# Reading the interface of a minibinder against an EthD domain protein

The starting design is a helical minibinder of 76 residues that lays its third helix against an EthD domain-containing protein from Actinomycetes.

Target sequence: MIKLVAVVRRKEDIGFEEFQHLWCEEHPQLVLQMPGVRRYSQNLAFEGRTRTWPLDGVAEVWFDDKRAVREAFASEAGAAATEHEKTFAGEVTWFLAEEIAYERGTEQ

Starting design: SFADGLHNLTAAEAFRKVGELLQKLAASDDPAEQKELKKRMLQVVEAGAENLTGSFYSILEWMAEEAYEDAEKRNQ

The predicted pose of the binder on its target:
């Protein structure tokens, strides 16, 4: 299982609320229609009052392998998701990753 | 030539053409054909470059390269 990580900066002409609506309320339904997507998560940077964050959000999409990534993006659903990205993203960079996760036991 | 038919593709046209070429590449067992299909995919990406922005361009380019690498591994 591999992960596609997308690093997002919003368009300069939209604010936090509009970005949150487009990215967190509209975009997930398009991503989840892509074939082979096992899981989707979003990390939304908090609205900064006194601190400028380096980016606006990070999306994570899980696939079985690199072939599943290609097939997802070659699909009609993939085209729809990437077209919708233009409504909220000013800059997107991405990479494929192996997830290495650590968890402290919270049960027992 | 294949490239001569490619002028100012829309993003949708580029995406569709790359998808079609990916299917042919996946079905090909001929190394010369596989190399030509990769070349054609990259020509499609270039022909749509003015209409491909952000992650579109880099994802399509990566799709072509990755599919070709898979084909090379099949030949081994």
């Amino acid at each position: 299982m591999i992960k596609l990580v997308a690093v997002v900066r919003r368009k300069e002409d939209i604010g936090f609320e509009e970005f949150q609506h487009l990215w967190c309320e509209e975009h997930p339904q398009l991503v989840l229609q892509m074939p082979g997507v096992r899981r989707y998560s979003q990390n939304l940077a908090f609205e900064g009052r006194t601190r400028t964050w380096p980016l606006d959000g990070v999306a994570e999409v899980w696939f079985d392998d690199k072939r599943a990534v290609r097939e997802a993006f070659a699909s009609e659903a993939g085209a729809a998701a990437t077209e919708h990205e233009k409504t909220f993203a000013g800059e997107v960079t991405w990479f494929l990753a192996e997830e290495i996760a650590y968890e402290r036991g919270t049960e027992q | 030539s294949f490239a001569d038919g490619l002028h100012n593709l829309t993003a949708a046209e580029a995406f569709r053409k790359v998808g079609e070429l990916l299917q042919k590449l996946a079905a090909s067992d001929d190394p010369a054909e596989q190399k030509e299909l990769k070349k054609r995919m990259l020509q499609v990406v270039e022909a749509g470059a003015e209409n491909l922005t952000g992650s579109f361009y880099s994802i399509l380019e990566w799709m072509a390269e990755e599919a070709y690498e898979d084909a090379e591994k099949r030949n081994q």

At the center, binder W62 lies against target K66, V69, R70, W94 and L96, spanning helix and strand. Binder I59 meets target F73 and W94, while binder M63 covers target R70, F73 and A74. Toward one end of the helix, binder S55 touches target V92, F56 rests on target T82 and K86, and S58 hydrogen-bonds to target W94. Toward the other, binder E66, A67 and D70 gather around target R70. From helix 1, binder F15 reaches target F73.

However plausible they look, all the structures and binding effects described here are computed predictions, not measurements.

## 1. M to E at position 63

Changing M to E at position 63, in helix 3, ranks far worse than the starting design, our initial reference. The methionine lies across target R70, F73 and A74, whereas the glutamate mutant cannot be placed on the target with confidence. A likely reason is the cost of stripping water from a carboxylate beside phenylalanine and alanine, even with an arginine nearby.

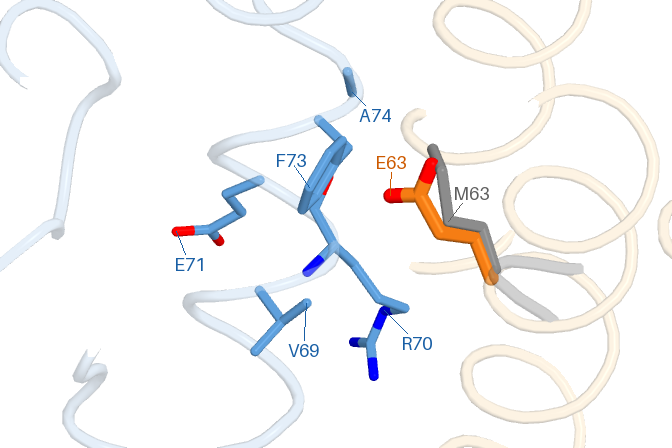
M to E at position 63, overlaid on the earlier design's pose, with the old side chain gray, the new one orange, and target V69, R70, E71, F73 and A74 blue. Each close-up shows one of several predicted models, with close polar atoms joined by dashes; a bond that most other predictions lack is treated as absent in the text.

## 2. N to S at position 51

With N to S at position 51, the ranking is essentially unchanged, and asparagine stays. Either side chain only grazes target K86 from helix 2, so exchanging these polar groups probably alters little that the target feels.

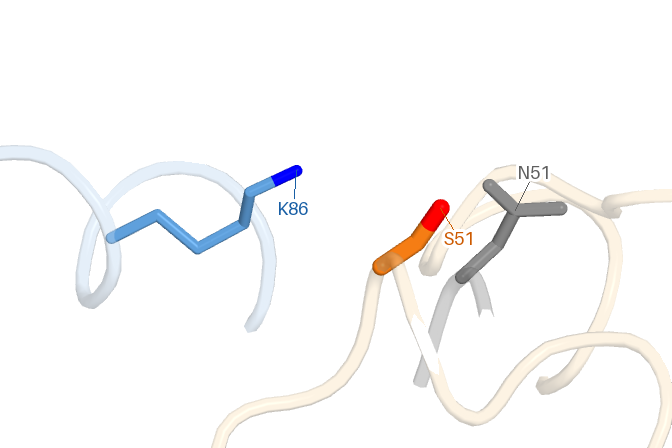
N to S at position 51, beside target K86.

## 3. A to S at position 11

The modelled interface improves with A to S at position 11, and this mutant becomes the reference. The alanine, in helix 1, has no lasting contact with the target, but serine hydrogen-bonds to target E83 and K86. A hydroxyl can donate to a carboxylate and accept from a lysine while adding little bulk, which plausibly explains the gain.

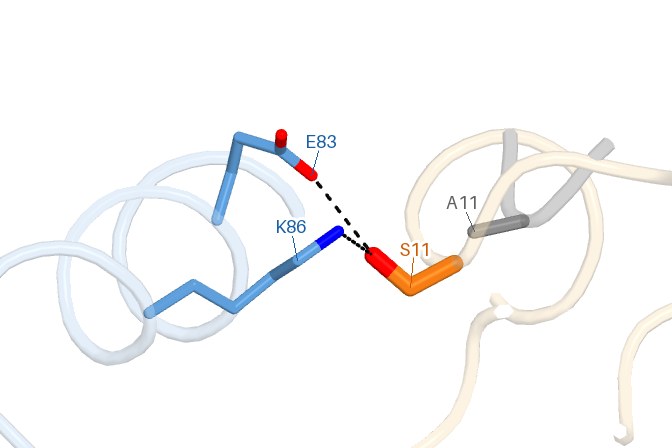
A to S at position 11, with target E83 and K86.

## 4. A to Y at position 26

The mutant carrying A to Y at position 26 ranks worse and is set aside. Where alanine stays clear of the target, tyrosine extends from helix 1 to lean on target R67 and hydrogen-bond to target R70. Meanwhile, binder A67 loses its contact with that same R70. The new interactions may come at the expense of how helix 3 holds this arginine.

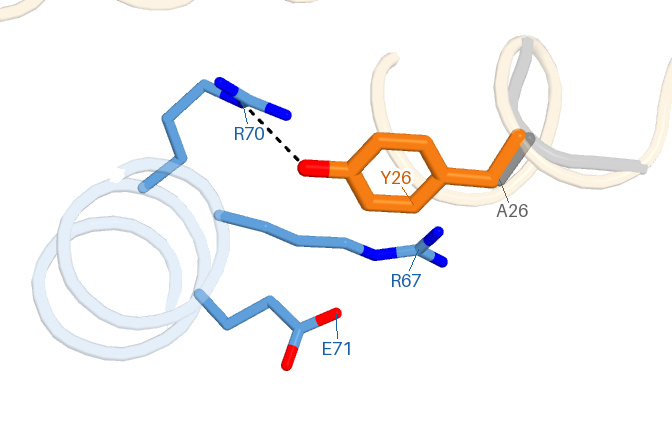
A to Y at position 26, near target R67, R70 and E71.

## 5. S to K at position 11

On mutating S to K at position 11, the modelled interface deteriorates sharply, so serine is kept. In place of a complex with hydrogen bonds to target E83 and K86, there is no reliable binding arrangement. Lysine could in principle pair with target E83, but it is probably too long for this spot, and its charge may repel target K86.

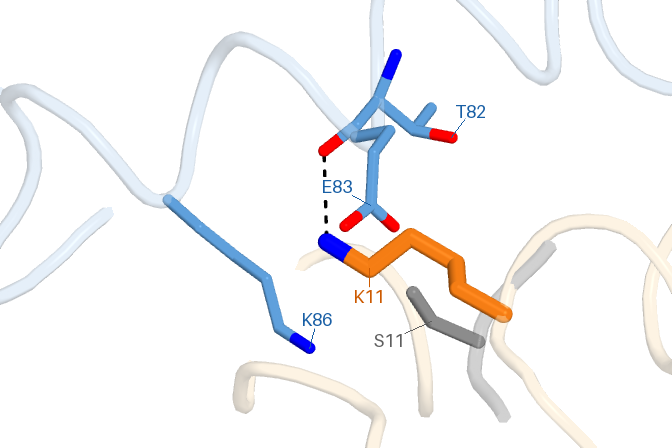
S to K at position 11, with target T82, E83 and K86.

## 6. D to R at position 70

Reversing a charge with D to R at position 70 ranks far worse than the reference. The aspartate, in helix 3, forms a salt bridge with target R70. Arginine instead brings positive charge close to target R67 and R70, presumably turning an attraction into a repulsion.

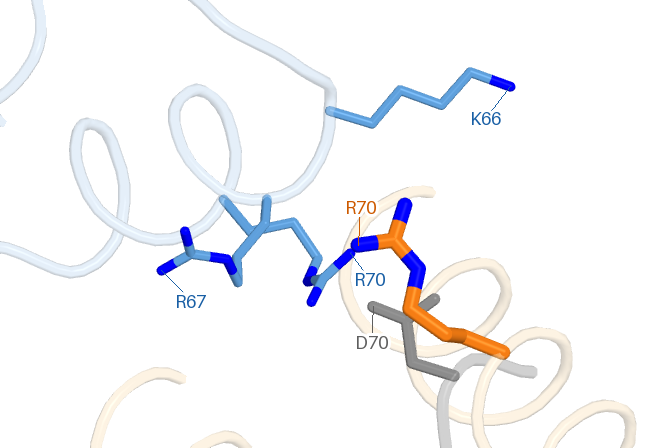
D to R at position 70, facing target K66, R67 and R70.

## 7. D to L at position 70

The mutation D to L at position 70 also ranks far worse, and aspartate remains. Leucine gives up the salt bridge and merely brushes target R70, and a new backbone hydrogen bond between binder N51 and target K86 does not compensate. Since leucine is uncharged, repulsion cannot explain both mutants here. The negative charge itself appears to matter.

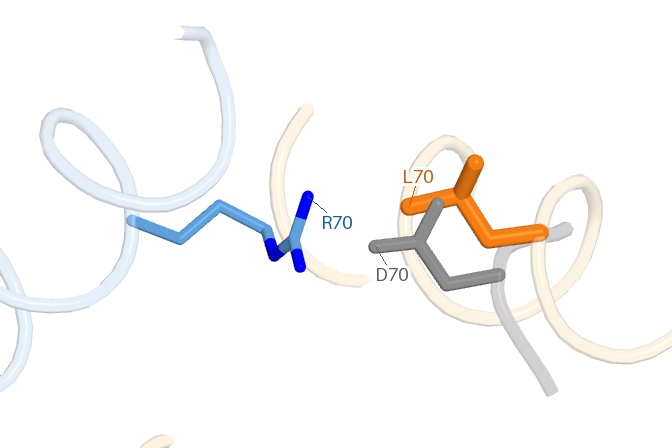
D to L at position 70, next to target R70.

## 8. R to W at position 16

With R to W at position 16, in helix 1, the design ranks far worse, leaving the reference as it is. Neither residue touches the target consistently, and the only added contact is the backbone hydrogen bond between binder N51 and target K86. The contacts do not explain this loss.

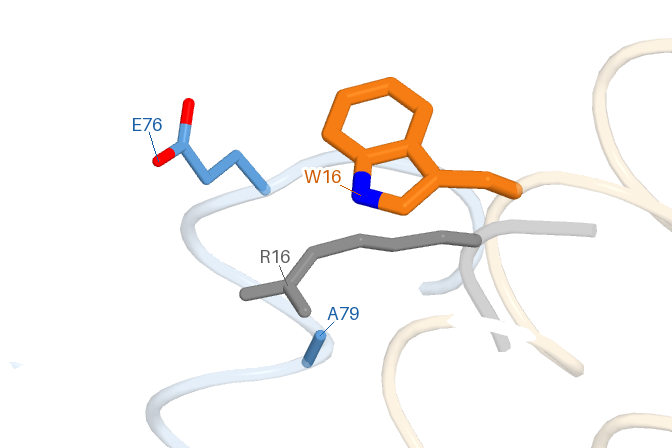
R to W at position 16, shown with target E76 and A79.

## 9. A to W at position 67

Mutating A to W at position 67 makes the modelled interface deteriorate severely, and alanine is retained. Its methyl group sits against target R70, whereas the tryptophan mutant finds no dependable placement. There may simply be no room for a broad, rigid ring where helix 3 passes this arginine.

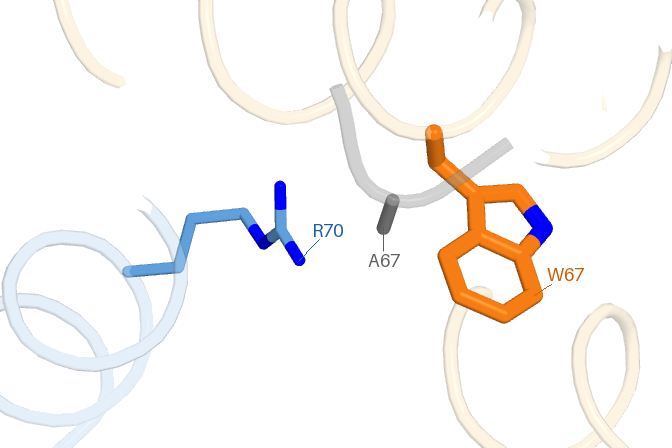
A to W at position 67, beside target R70.

## 10. E to S at position 66

The mutant with E to S at position 66 ranks far better and takes over as the reference, carrying S11 with it. The glutamate lies against target K66 and R70 but, despite its charge, forms no salt bridge with them. Serine hydrogen-bonds to target R70. In addition, binder L22 now meets target R70, and binder D70 gains a salt bridge with target K66.

The shorter side chain seems to let this end of helix 3 settle more favorably against the basic patch. That apparently outweighs a new approach of like charges between binder K73 and target K66.

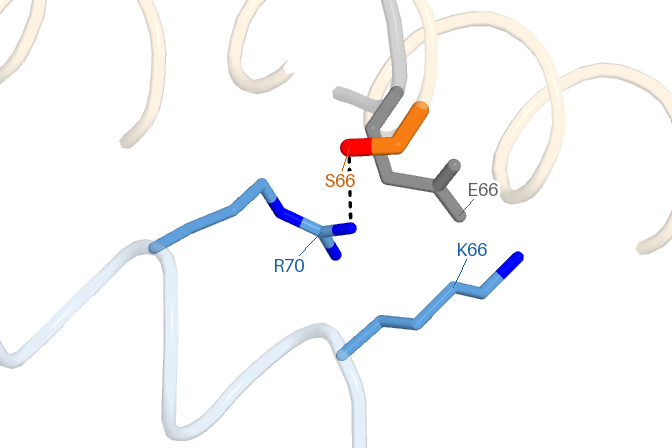
E to S at position 66, with target K66 and R70.

## 11. M to A at position 63

Trimming M to A at position 63 ranks far worse than the new reference, so methionine stays. Alanine still touches target R70 but no longer reaches target F73 or A74. Elsewhere, binder F15 picks up target A79 and T82, and target K86 gains the backbone hydrogen bond with binder N51 while losing contact with binder F56. In this setting, the methionine's nonpolar cover seems hard to replace.

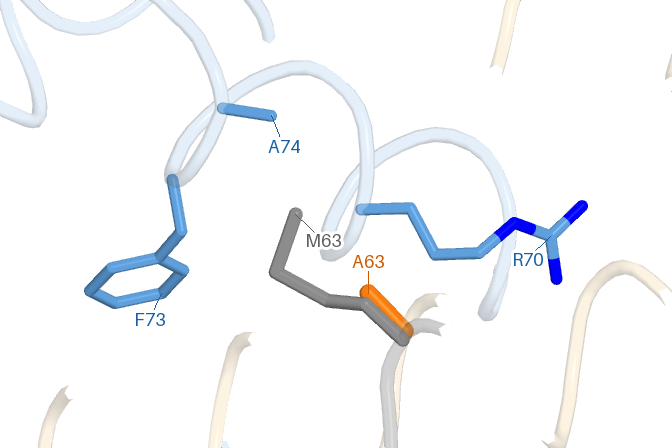
M to A at position 63, opposite target R70, F73 and A74.

## 12. F to A at position 15

The modelled interface improves with F to A at position 15, which joins S11 and S66 in the reference. Phenylalanine reaches from helix 1 to target F73, whereas alanine sits against target A74. Binder N51 gains its backbone hydrogen bond to target K86, binder loop residue T53 rests on that lysine, and binder S55 hydrogen-bonds to target E85. Binder F56 loses contact with target E85 and K86.

Such scattered changes suggest that removing the ring lets the binder reseat itself, and that the benefit comes from the overall fit.

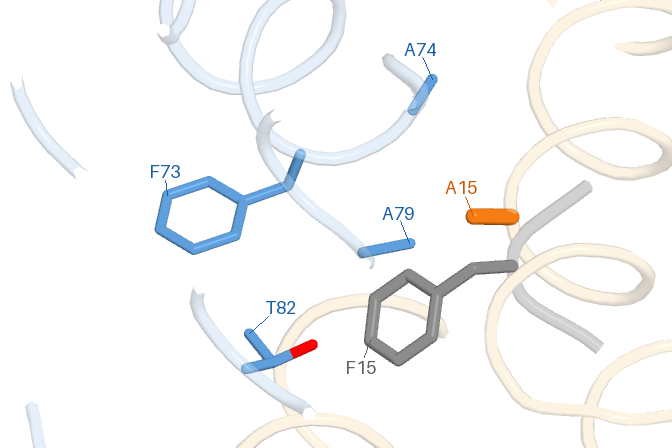
F to A at position 15, with target F73, A74, A79 and T82.

## 13. W to L at position 62

Substituting W to L at position 62 ranks far worse, and tryptophan is kept. Its indole spans target K66, V69, R70, W94 and L96, and with leucine the binder's position becomes uncertain. Hydrophobic character alone appears insufficient, probably because leucine lacks the wide, flat surface needed to bridge the target's helix and strand.

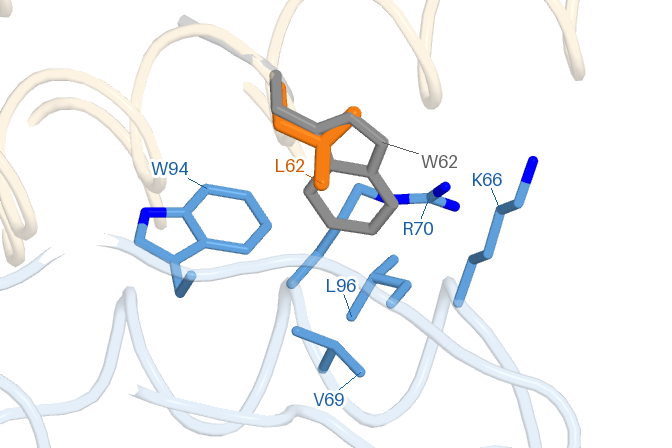
W to L at position 62, among target K66, V69, R70, W94 and L96.

## 14. M to A at position 63, with A15 present

Made in the reference that now carries A15, M to A at position 63 ranks about the same and is not adopted. Alanine again keeps target R70 and loses target F73 and A74. This time, however, binder V18 and L60 close in on target A74, and binder S11 nestles against target E83.

The backgrounds of this mutant and mutant 11 differ only at position 15, so the cost of losing methionine depends on that residue. Without the phenylalanine ring, neighboring side chains may be free to make up the missing contact.

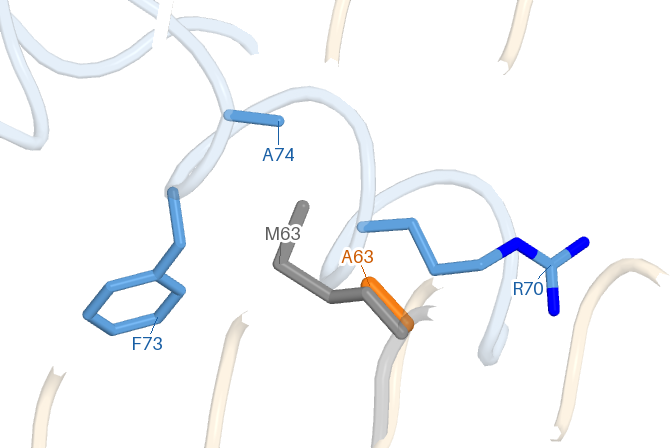
M to A at position 63, with target R70, F73 and A74.

## 15. R to E at position 16

The ranking holds roughly level with R to E at position 16, and the reference keeps arginine. Both side chains only skim target A74, so charge seems unimportant here. Tryptophan's poor showing in an earlier background might reflect a preference for flexible polar residues, though the contacts offer no evidence for that.

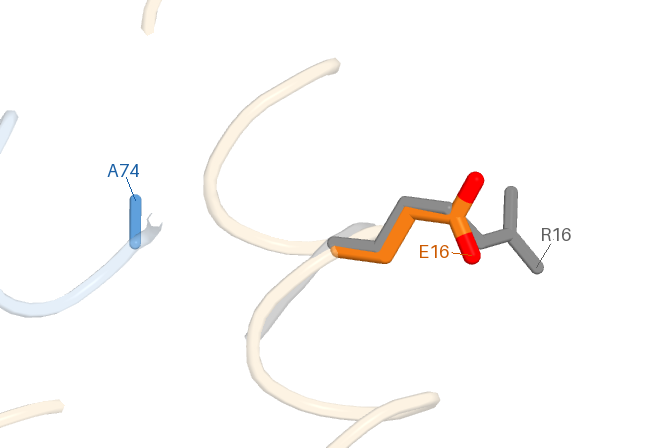
R to E at position 16, near target A74.

## 16. A to E at position 67

Introducing A to E at position 67 makes no appreciable difference to the ranking, so alanine stays. Glutamate preserves the contact with target R70 and forms salt bridges with target R67 and R70, while binder D70 also pairs with target R67. The cost of desolvating and ordering these charged groups may cancel their attraction. Unlike tryptophan in an earlier background, a flexible acidic residue is tolerated.

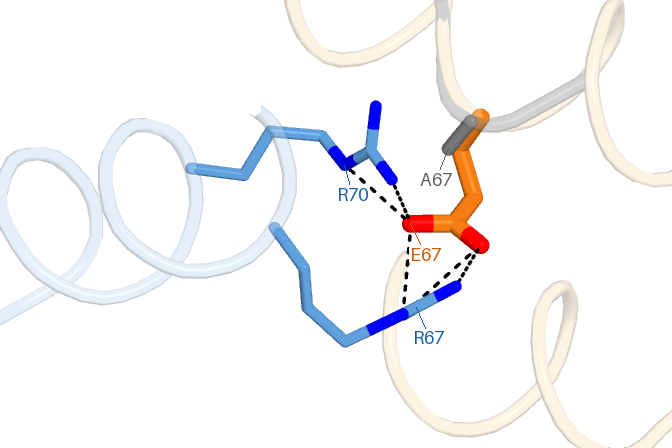
A to E at position 67, facing target R67 and R70.

## 17. N to R at position 51

The mutant with N to R at position 51 ranks on a par with the reference and is not carried forward. Both residues make a backbone hydrogen bond to target K86. That interaction need not depend on the binder's side chain, which fits the similarly neutral result with serine.

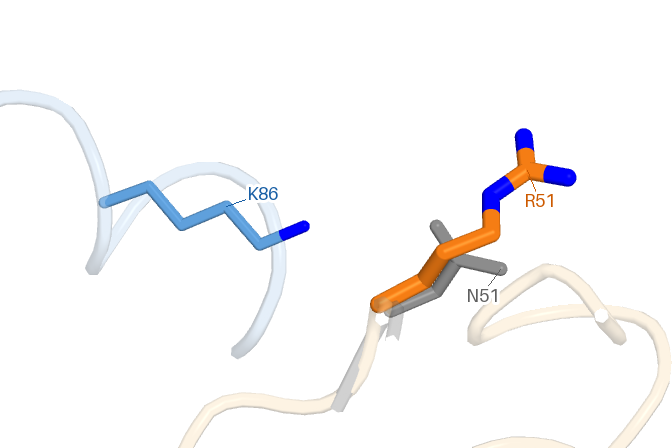
N to R at position 51, beside target K86.

## What this target wants from a binder

The best design comes from mutant 12 and combines A to S at position 11, F to A at position 15 and E to S at position 66. It ranks far better than the start, and its interface is predicted with confidence.

Final design: SFADGLHNLTSAEAARKVGELLQKLAASDDPAEQKELKKRMLQVVEAGAENLTGSFYSILEWMAESAYEDAEKRNQ

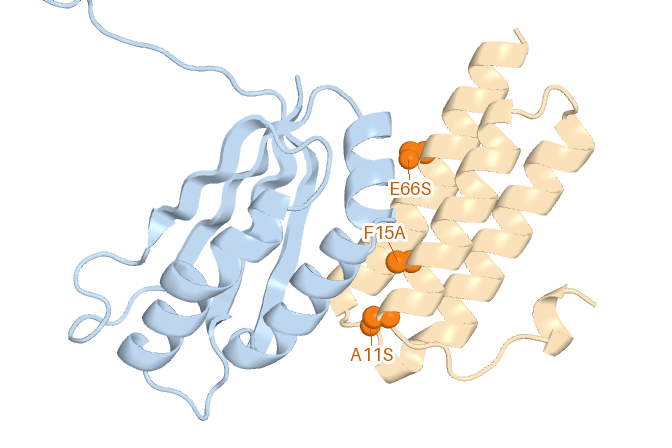
The whole final complex, with the target pale blue, the binder pale orange, and the side chains that differ from the start as orange spheres.

The predictions favor a helix with a nonpolar center, anchored by a tryptophan at binder position 62 that reaches from target V69 to W94 and L96. Binder F56 and I59 cover target F73, with binder S55 and S58 adding hydrogen bonds, although these positions are untested. Methionine suits binder position 63. Alanine matches it only once position 15 is also alanine, and glutamate fares badly in the starting design.

At the target's basic patch of K66, R67 and R70, the models favor aspartate at binder position 70, a small hydrogen-bonding serine at 66, and alanine or glutamate at 67. Along helix 1 they prefer small residues, with serine at 11 facing target E83 and alanine at 15 facing target A74. Binder position 51 accepts varied polar side chains.

The choices predicted to weaken binding are lysine at 11, leucine at 62, arginine or leucine at 70, and the bulky aromatics tried at 16, 26 and 67. Extra contacts do not reliably raise the ranking, and the favored designs surround the nonpolar center with compact side chains that seem to let it seat well.